# Fitting a minibinder to flavodoxin

How can a small protein cover an oily patch while also satisfying the charges around it? This site on a bacterial flavodoxin poses that problem, with aromatic and aliphatic side chains lying among lysines and glutamates. The structures and binding effects described here are plausible, but all are computed and none is measured.

Target: MKTLIIYGSNHGCAKKCAELLEENLKGEVDIVDIRKDITLDLNNYDKVVIGGSIYMGKIQKEIEEVCESYCDNLKEKKLGLFICCMNEENVEKQIKDNFPEKLILSAKVQGYFGGAFNFKDMNFFERFIIRKVFKSLANTNDKFKGIDMKKFVDMIERENIENFAKAMNEI

Starting 64-residue binder: MKEVLKELRKELKESMYKRAESLVEKYTLDELRNKLRDNRGKPIGKLLILAVVISSFRKGENPF

Here is the predicted structure of the unmutated complex.
């Protein structure tokens, strides 16, 4: 049984999550960064995991495009879907908003892998706005308290990745 | 949530905030999020970030 992991990321959360997922999956696993690979061949894989980072409510466009273009092939696979985002309160809505309904219904496993931010990859204005938003969220959500804008923010949910892998190994 | 918008209005140029508000009145939140994804690295991207934040908080939603 061979698994393909397709991820989309700006060298951030989804890449790290895909690597952690691979470490927990049984069998042979290939990982594809959809932003670097323009051609997919799903024929050699029985299991497919696809996911990406969400920024301001939208998954990376390349992941959206793959889900739409390969929908019929992906429906035939043992399919897992994941998202990376900072907002765990909206996980179900974000999956619904960012994956085709047909794939959501056919997927065997769905997961929320947490989030990570690298603020040095943001322009000054983006960082300024996000800092104000995080400060506001920290007033009502302890998860955002203590975030240091000078550091990588790693809020990856490693237990969720391990549970997702276990579920994928059992199908 | 209204407090963060009050802070942003105070700290940003009024003309920029008003331009973002015009986008919020013209487009739905989903449309603004799509526009932002398509334009994130471009000059208009910062106006779109602000528009998404304004629209999200007005609806009581997390912009992320």
């Amino acid at each position: 049984m061979k698994t393909l992991i397709i991820y989309g990321s700006n060298h951030g959360c989804a890449k790290k999550c895909a690597e952690l997922l691979e470490e927990n999956l049984k069998g042979e696993v290939d990982i594809v960064d959809i932003r670097k690979d323009i051609t997919l061949d799903l024929n050699n894989y029985d299991k497919v995991v696809i996911g990406g980072s969400i920024y301001m409510g939208k998954i990376q466009k390349e992941i959206e495009e793959v889900c739409e273009s390969y929908c019929d092939n992906l429906k035939e696979k043992k399919l897992g879907l994941f998202i990376c985002c900072m907002n765990e309160e909206n996980v179900e809505k974000q999956i619904k908003d960012n994956f085709p309904e047909k794939l959501i219904l056919s997927a065997k496993v769905q997961g929320y892998f947490g989030g990570a931010f690298n603020f040095k990859d943001m322009n000054f204005f983006e960082r300024f706005i996000i800092r104000k938003v995080f400060k506001s969220l920290a007033n009502t959500n302890d998860k955002f308290k203590g975030i240091d804008m000078k550091k990588f923010v790693d809020m990856i949910e490693r237990e969720n990745i391990e549970n997702f892998a276990k579920a994928m190994n059992e199908i | 949530m209204k407090e963060v918008l009050k802070e942003l209005r105070k700290e940003l140029k009024e003309s920029m905030y008003k331009r973002a508000e015009s986008l919020v009145e013209k487009y739905t939140l989903d449309e603004l999020r799509n526009k932002l994804r398509d334009n994130r690295g471009k000059p208009i991207g910062k106006l779109l970030i602000l528009a998404v934040v304004i629209s999200s908080f007005r609806k009581g939603e997390n912009p992320f």

Each design is made from the best design so far and compared with it.

## L36F

The binder's Leu36, in helix 3, lies against the target's Tyr55 and Met56. Does L36F raise, lower or preserve predicted binding?

It raises it, and the change is kept. Phe36 meets the same residues, and its broader ring probably covers their nonpolar surface better.

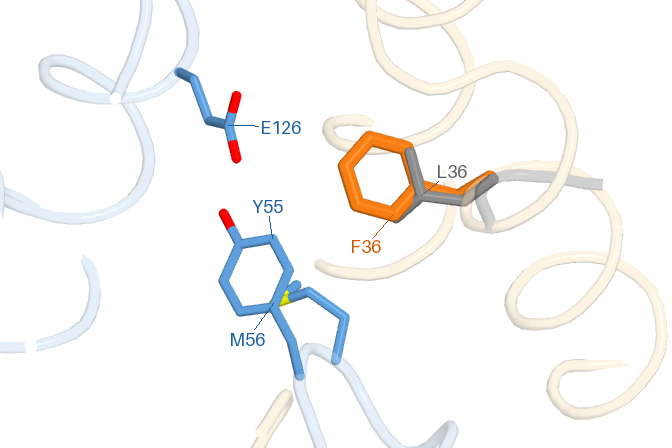
L36F beside the target's Tyr55, Met56 and Glu126, with the old side chain gray, the new one orange and target residues blue. Only one of the repeated predictions is pictured each time, with dashes for its possible hydrogen bonds; a bond that most other predictions lack is treated as absent in the text.

## N34S and F64I

The binder's Asn34, in helix 3, hydrogen-bonds to the target's Lys58. Its terminal Phe64 touches the target's Met56, Phe117, Ile130, Val133, Phe134 and Leu137. What is the expected outcome of N34S with F64I?

Binding is likely improved, and both changes stay. Ser34 keeps the hydrogen bond, while Ile64 reaches only Val133, Phe134 and Leu137. Elsewhere the binder gains polar links to the target's Lys135 and Glu89. Neither change can be credited alone.

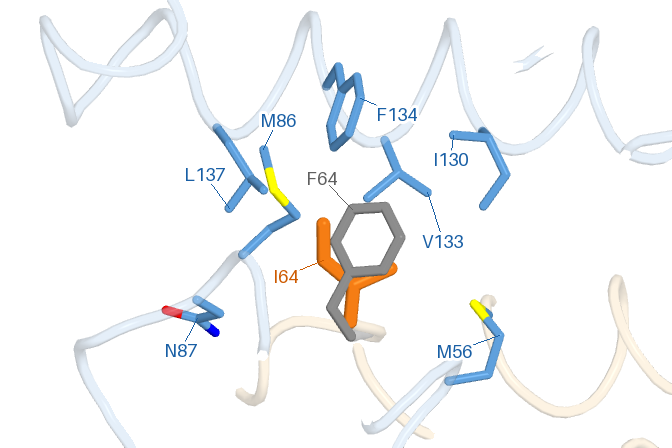
F64I among target residues including Met56, Val133, Phe134 and Leu137.

## R37Y

The binder's Arg37, in helix 3, touches the target's Lys58 and Lys61, hydrogen-bonds to the Ile59 backbone and forms a salt bridge with Glu64. With R37Y, is modelled binding tightened or loosened?

Greatly loosened. Tyr37 retains only the Lys58 contact. A neutral ring apparently cannot replace arginine's charge and hydrogen bonding here.

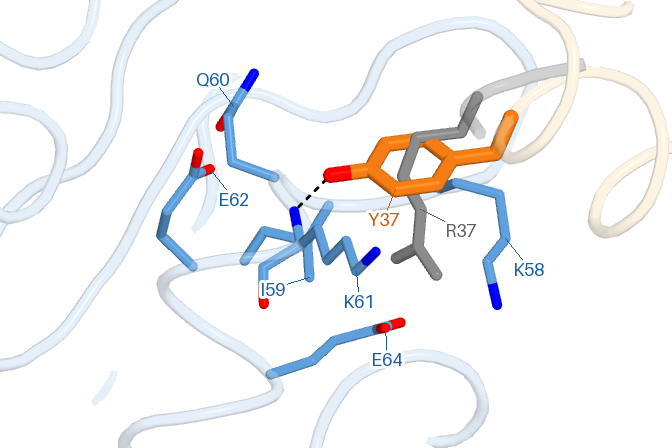
R37Y near the target's Lys58, Ile59, Lys61 and Glu64.

## E11F and E61A

The binder's Glu11, in helix 1, rests on the target's Phe128 and pairs with Lys132. Its loop residue Glu61 grazes the target's Lys93. Do E11F and E61A raise, lower or preserve predicted binding?

They lower it sharply, and the binder can no longer be placed reliably. Removing acids near lysines may contribute, but there are no dependable contacts to show why.

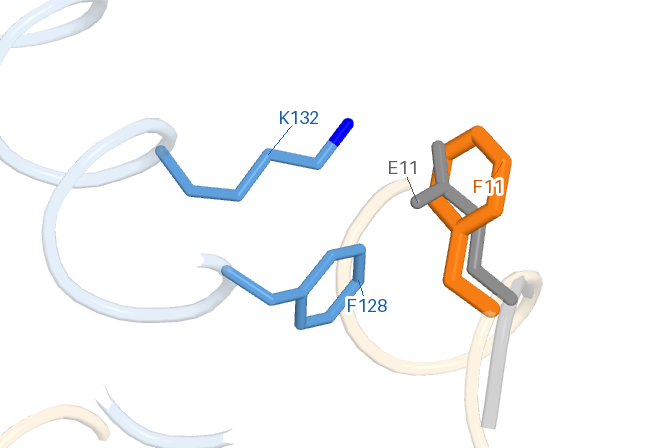
E11F laid onto the earlier design's pose, near the target's Phe128 and Lys132.

## N62S

The binder's Asn62, in the tail, touches the target's Asn87 and Leu137 and hydrogen-bonds to Glu89. What outcome is expected from N62S?

Binding is likely comparable, so Asn62 stays. Ser62 hydrogen-bonds to Asn87 instead, perhaps an even trade.

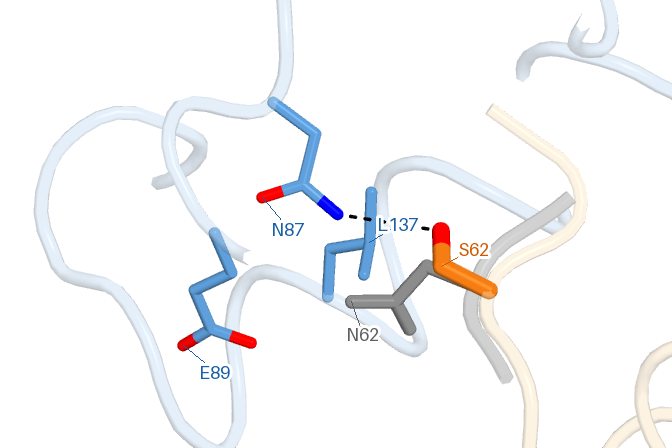
N62S near the target's Asn87, Glu89 and Leu137.

## F57Y

The binder's Phe57, in helix 4, sits against the target's Ser136. Does F57Y tighten or loosen predicted binding?

It tightens it, and the change is kept. Tyr57 only brushes the target's Val133 and Ser136, and some contacts elsewhere disappear, so the contacts leave this gain unexplained.

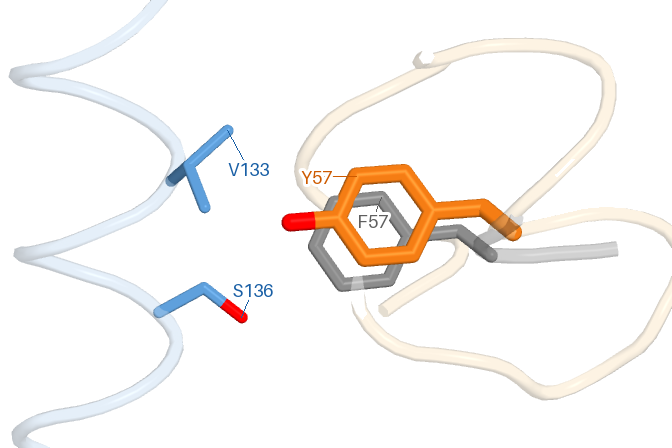
F57Y near the target's Val133 and Ser136.

## R40K

The binder's loop residue Arg40 lies against the target's Tyr55 and forms a salt bridge with Glu126. Does R40K raise, lower or preserve computed binding?

It lowers it greatly. Lys40 leaves both partners, and the binder's Phe36 also loses the target's Tyr55. Positive charge alone is evidently not enough to hold this arrangement.

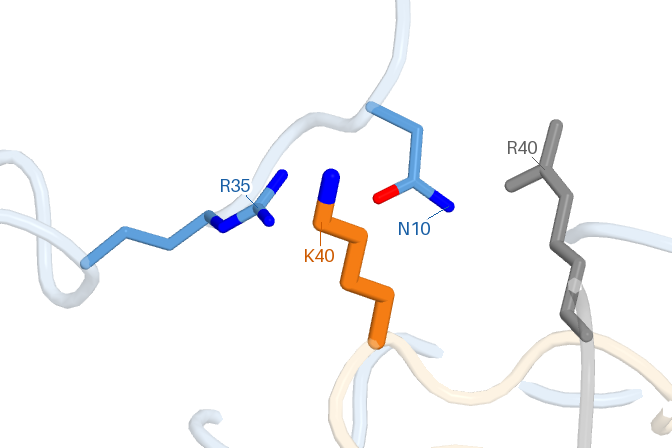
R40K near the target's Asn10 and Arg35, with the old binder laid onto the new pose.

## S34N and L50K

The binder's Ser34 hydrogen-bonds to the target's Lys58, while its Leu50, in helix 4, skims the target's Ile129. What is expected of S34N with L50K?

Binding is likely much impaired, and no trustworthy placement emerges. Earlier designs accommodate Asn34, so suspicion falls on the charge at position 50, although that change is not tested alone.

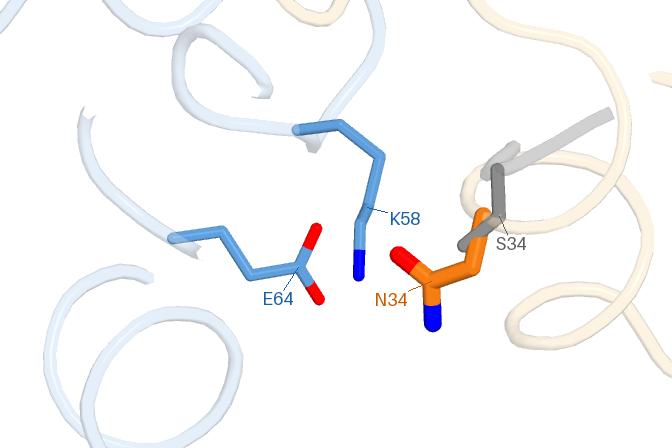
S34N laid onto the earlier design's pose, near the target's Lys58 and Glu64.

## K2H and I49M

The binder's Lys2 has no lasting target contact. Its Ile49, in helix 4, touches the target's Met56, Phe125, Glu126, Ile129 and Ile130. With K2H and I49M, is binding tightened or loosened?

Tightened, by the look of the prediction, and both changes stay. His2 grazes the target's Ser136, Met49 keeps the same partners, and helix 1 gains contacts with the target's Lys132 and Asn139. Flexible methionine may fit the patch better, but its share is unknown.

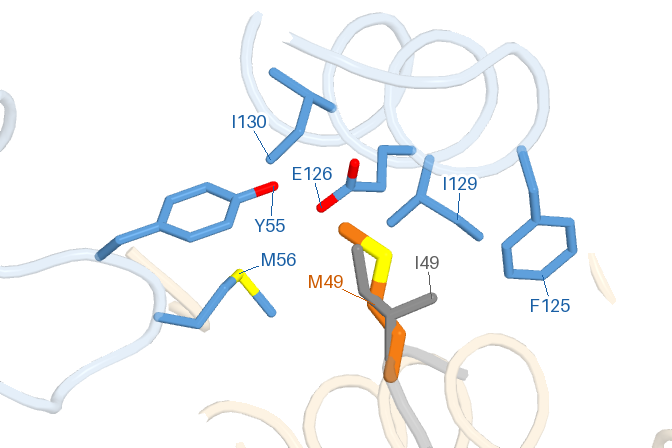
I49M among the target's Tyr55, Met56, Phe125, Glu126, Ile129 and Ile130.

## S34E

The binder's Ser34 still hydrogen-bonds to the target's Lys58. Does S34E raise, lower or preserve predicted binding?

It preserves it, and Ser34 stays. Glu34 loses the bond and approaches the target's like-charged Glu64 without evident cost, suggesting a tolerant position.

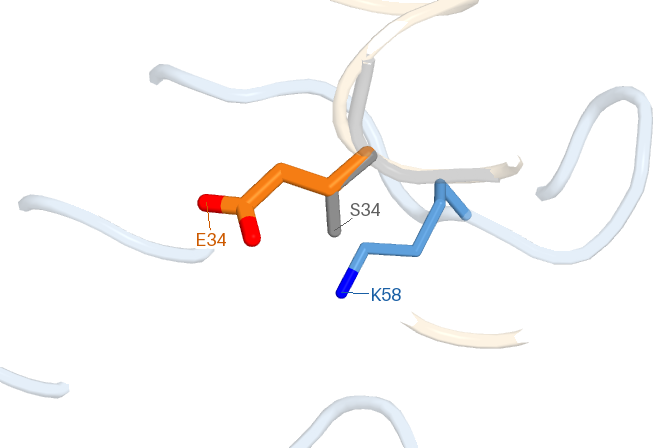
S34E beside the target's Lys58.

## L8N and K46R

The binder's Leu8, in helix 1, nestles against the target's Phe128, Ile129 and Lys132. Its Lys46, in helix 4, lies on the target's Phe125. What outcome is expected from L8N with K46R?

Binding is likely much impaired. Arg46 keeps its contact, but Asn8 finds no stable partner, and helix 1 loses links to the target's Lys132 and Asn139. The missing leucine is the likelier cause, though the pairing prevents certainty.

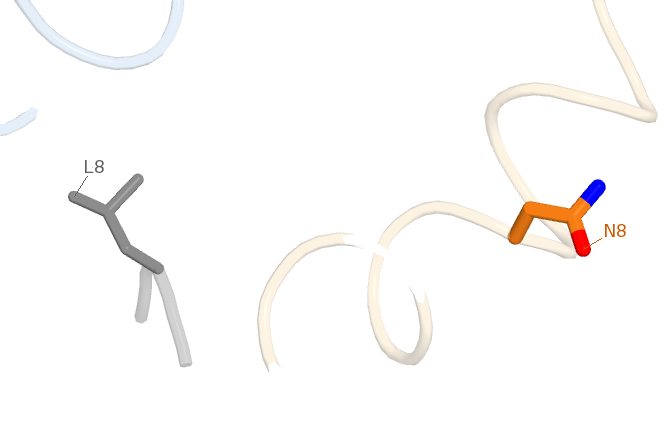
L8N with the old binder laid onto the new pose and no target residue close enough to draw.

## R33K

The binder's Arg33, in helix 3, runs along the target's Met56, Gly57 and Lys58 and hydrogen-bonds to the Met56 backbone. Does R33K tighten or loosen modelled binding?

Seemingly neither, so Arg33 stays. Lys33 touches only Gly57 and Lys58, suggesting that the backbone bond is dispensable.

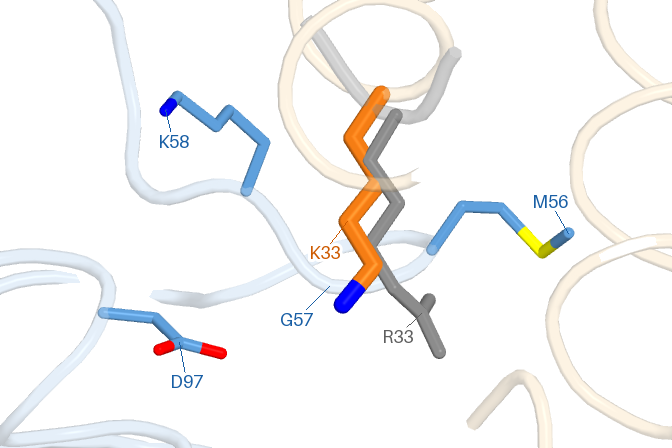
R33K near the target's Met56, Gly57, Lys58 and Asp97.

## E11Q and R33S

The binder's Glu11 meets the target's Phe128 and Lys132, and its Arg33 spans the target's Met56 to Lys58. Do E11Q and R33S raise, lower or preserve predicted binding?

They preserve it, and neither is adopted. Gln11 still touches Phe128 and hydrogen-bonds to Lys132, while Ser33 bonds to the Met56 backbone. Neither charge seems essential, though a new salt bridge from the binder's Glu61 to the target's Lys93 may compensate.

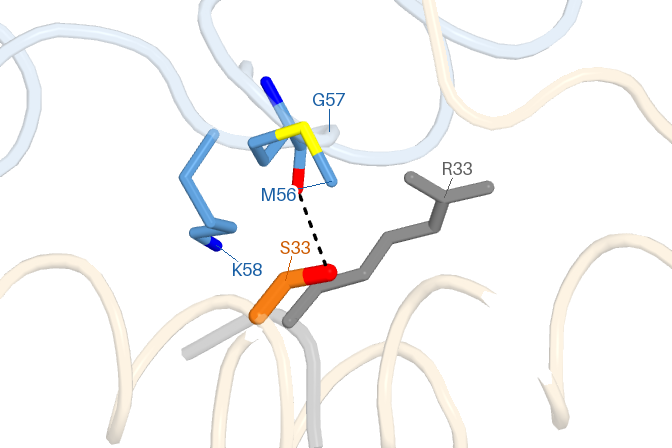
R33S near the target's Met56, Gly57 and Lys58.

## R33E

R33E reverses the binder's charge beside the target's Met56, Gly57 and Lys58. What is the expected outcome?

Binding is likely comparable, and Arg33 again stays. Glu33 touches Gly57 and Lys58, and the binder's Glu61 again pairs with the target's Lys93. Position 33 appears indifferent to charge.

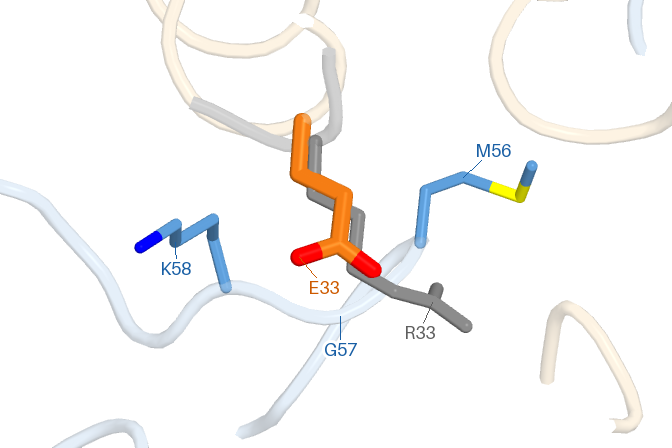
R33E near the target's Met56, Gly57 and Lys58.

## K46Y

The binder's Lys46 rests on the target's Phe125. With K46Y, is predicted binding tightened or loosened?

Seemingly neither, so Lys46 stays. Tyr46 touches the same ring, which lysine's hydrocarbon stem may already cover adequately.

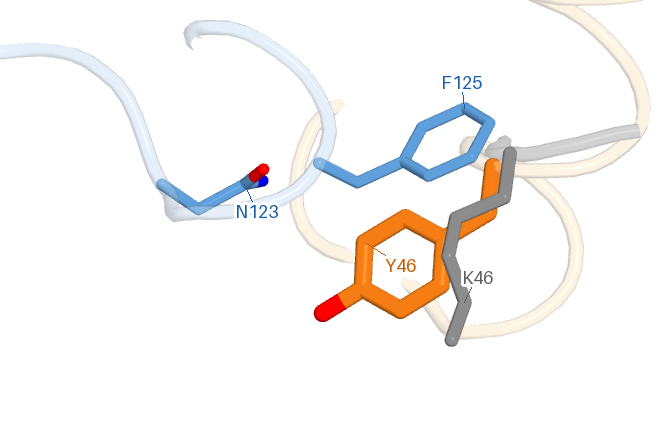
K46Y near the target's Asn123 and Phe125.

## R37E and K46L

The binder's Arg37 bonds to the target's Ile59 backbone and Glu64, and its Lys46 touches the target's Phe125. Do R37E and K46L raise, lower or preserve computed binding?

They lower it. Glu37 trades those bonds for one to the target's Lys61 backbone, while Leu46 spreads over the target's Asn123, Phe125 and Glu126. Given R37Y, losing arginine is the likelier cause, but it is not isolated here.

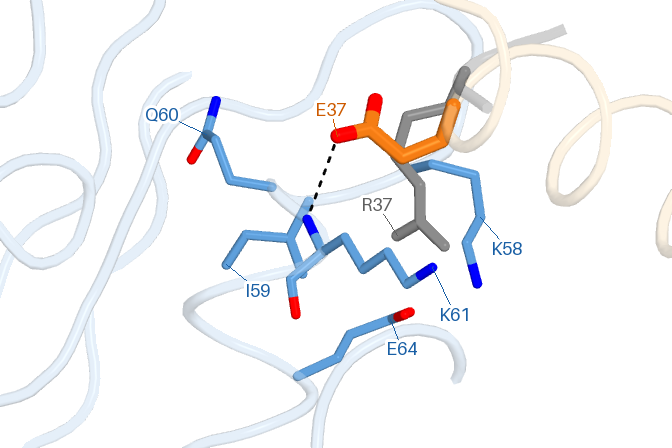
R37E near the target's Lys58, Ile59, Lys61 and Glu64.

## R40Q

The binder's Arg40 touches the target's Tyr55, pairs with Glu126 and now hydrogen-bonds to the Asp121 backbone. What outcome is expected from R40Q?

Binding is likely comparable, and Arg40 stays. Gln40 keeps Tyr55 and hydrogen-bonds to Glu126. Since lysine loses both, holding these partners seems to matter more than carrying a charge.

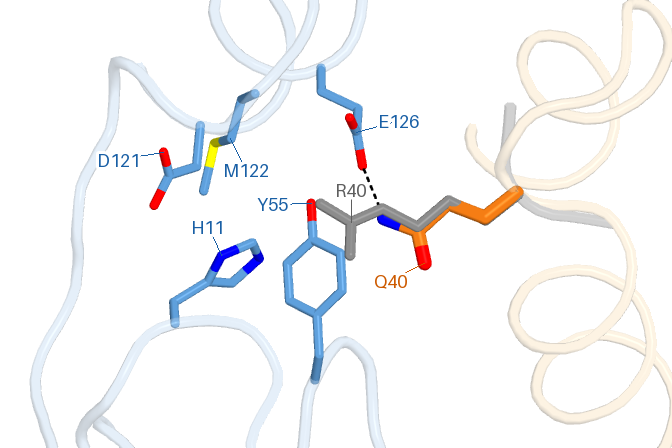
R40Q near the target's Tyr55, Asp121 and Glu126.

## M49P

The binder's Met49 sits among the target's Met56, Phe125, Glu126, Ile129 and Ile130. Does M49P tighten or loosen predicted binding?

It loosens it greatly. The binder docks differently, with Pro49 against the target's Asp121, Met122 and Glu126. Proline probably both distorts helix 4 and leaves the patch underfilled.

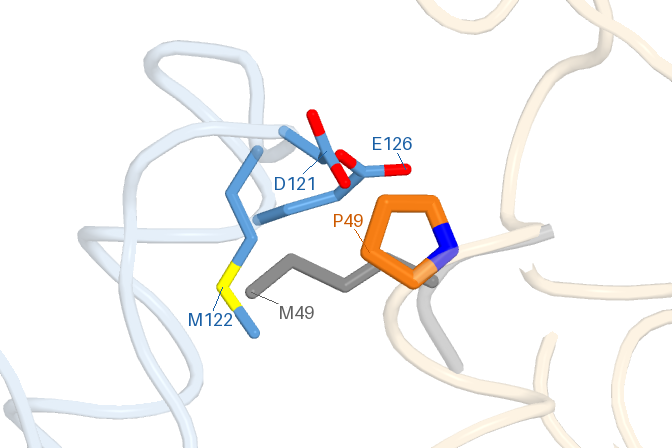
M49P near the target's Asp121, Met122 and Glu126, with the old binder laid onto the new pose.

## L8K and L12V

The binder's Leu8 contacts the target's Phe128, Ile129 and Lys132, and its Leu12, just past helix 1, also touches Phe128. Do L8K and L12V raise, lower or preserve predicted binding?

They lower it steeply. Neither new residue holds a contact, and helix 1 loses links to the target's Lys132 and Asn139. A charged side chain and a shorter one probably both suit this oily surface poorly, though their effects cannot be separated.

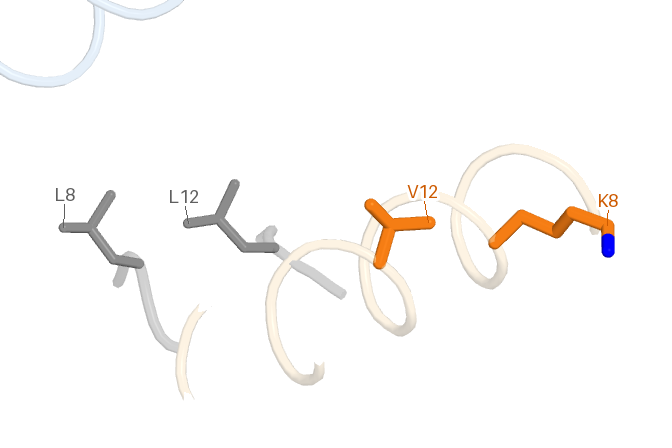
L8K and L12V with the old binder laid onto the new pose and no target residue close enough to draw.

## What this target wants

The best design carries K2H, N34S, L36F, I49M, F57Y and F64I. It is predicted to bind far better than the start, through a confidently modelled interface.

Final binder: MHEVLKELRKELKESMYKRAESLVEKYTLDELRSKFRDNRGKPIGKLLMLAVVISSYRKGENPI

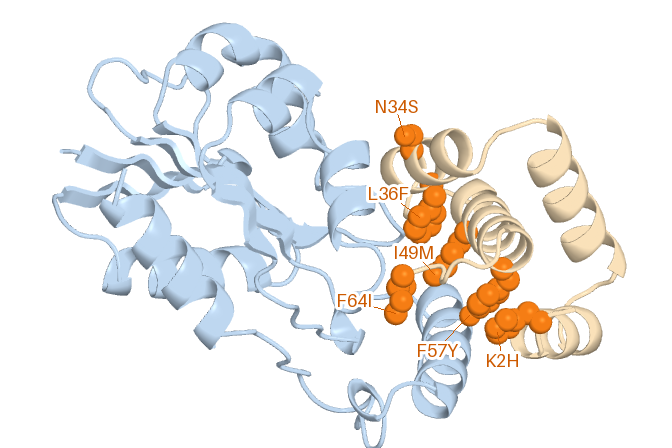
The final complex, with the target pale blue, the binder pale orange and side chains that differ from the start as orange spheres.

The predictions favor nonpolar cover for the target's oily surface: the binder's Phe36 on the target's Tyr55 and Met56, Met49 in the patch around Ile129, leucines at 8 and 12 against Phe128, and Ile64 by Val133, Phe134 and Leu137. They also favor the binder's Tyr57, for unclear reasons.

Among polar contacts, they favor the binder's Arg37 reaching the target's Ile59 backbone and Glu64, and arginine or glutamine at 40 joining Tyr55 and Glu126. Glutamate or glutamine at 11 suits the target's Lys132. Binder positions 33, 34, 46 and 62 accept some variety.

The predictions disfavor replacing Arg37, or putting lysine at 40 or proline at 49. On the weaker evidence of paired changes, they also disfavor polar residues at 8, phenylalanine at 11 and lysine at 50.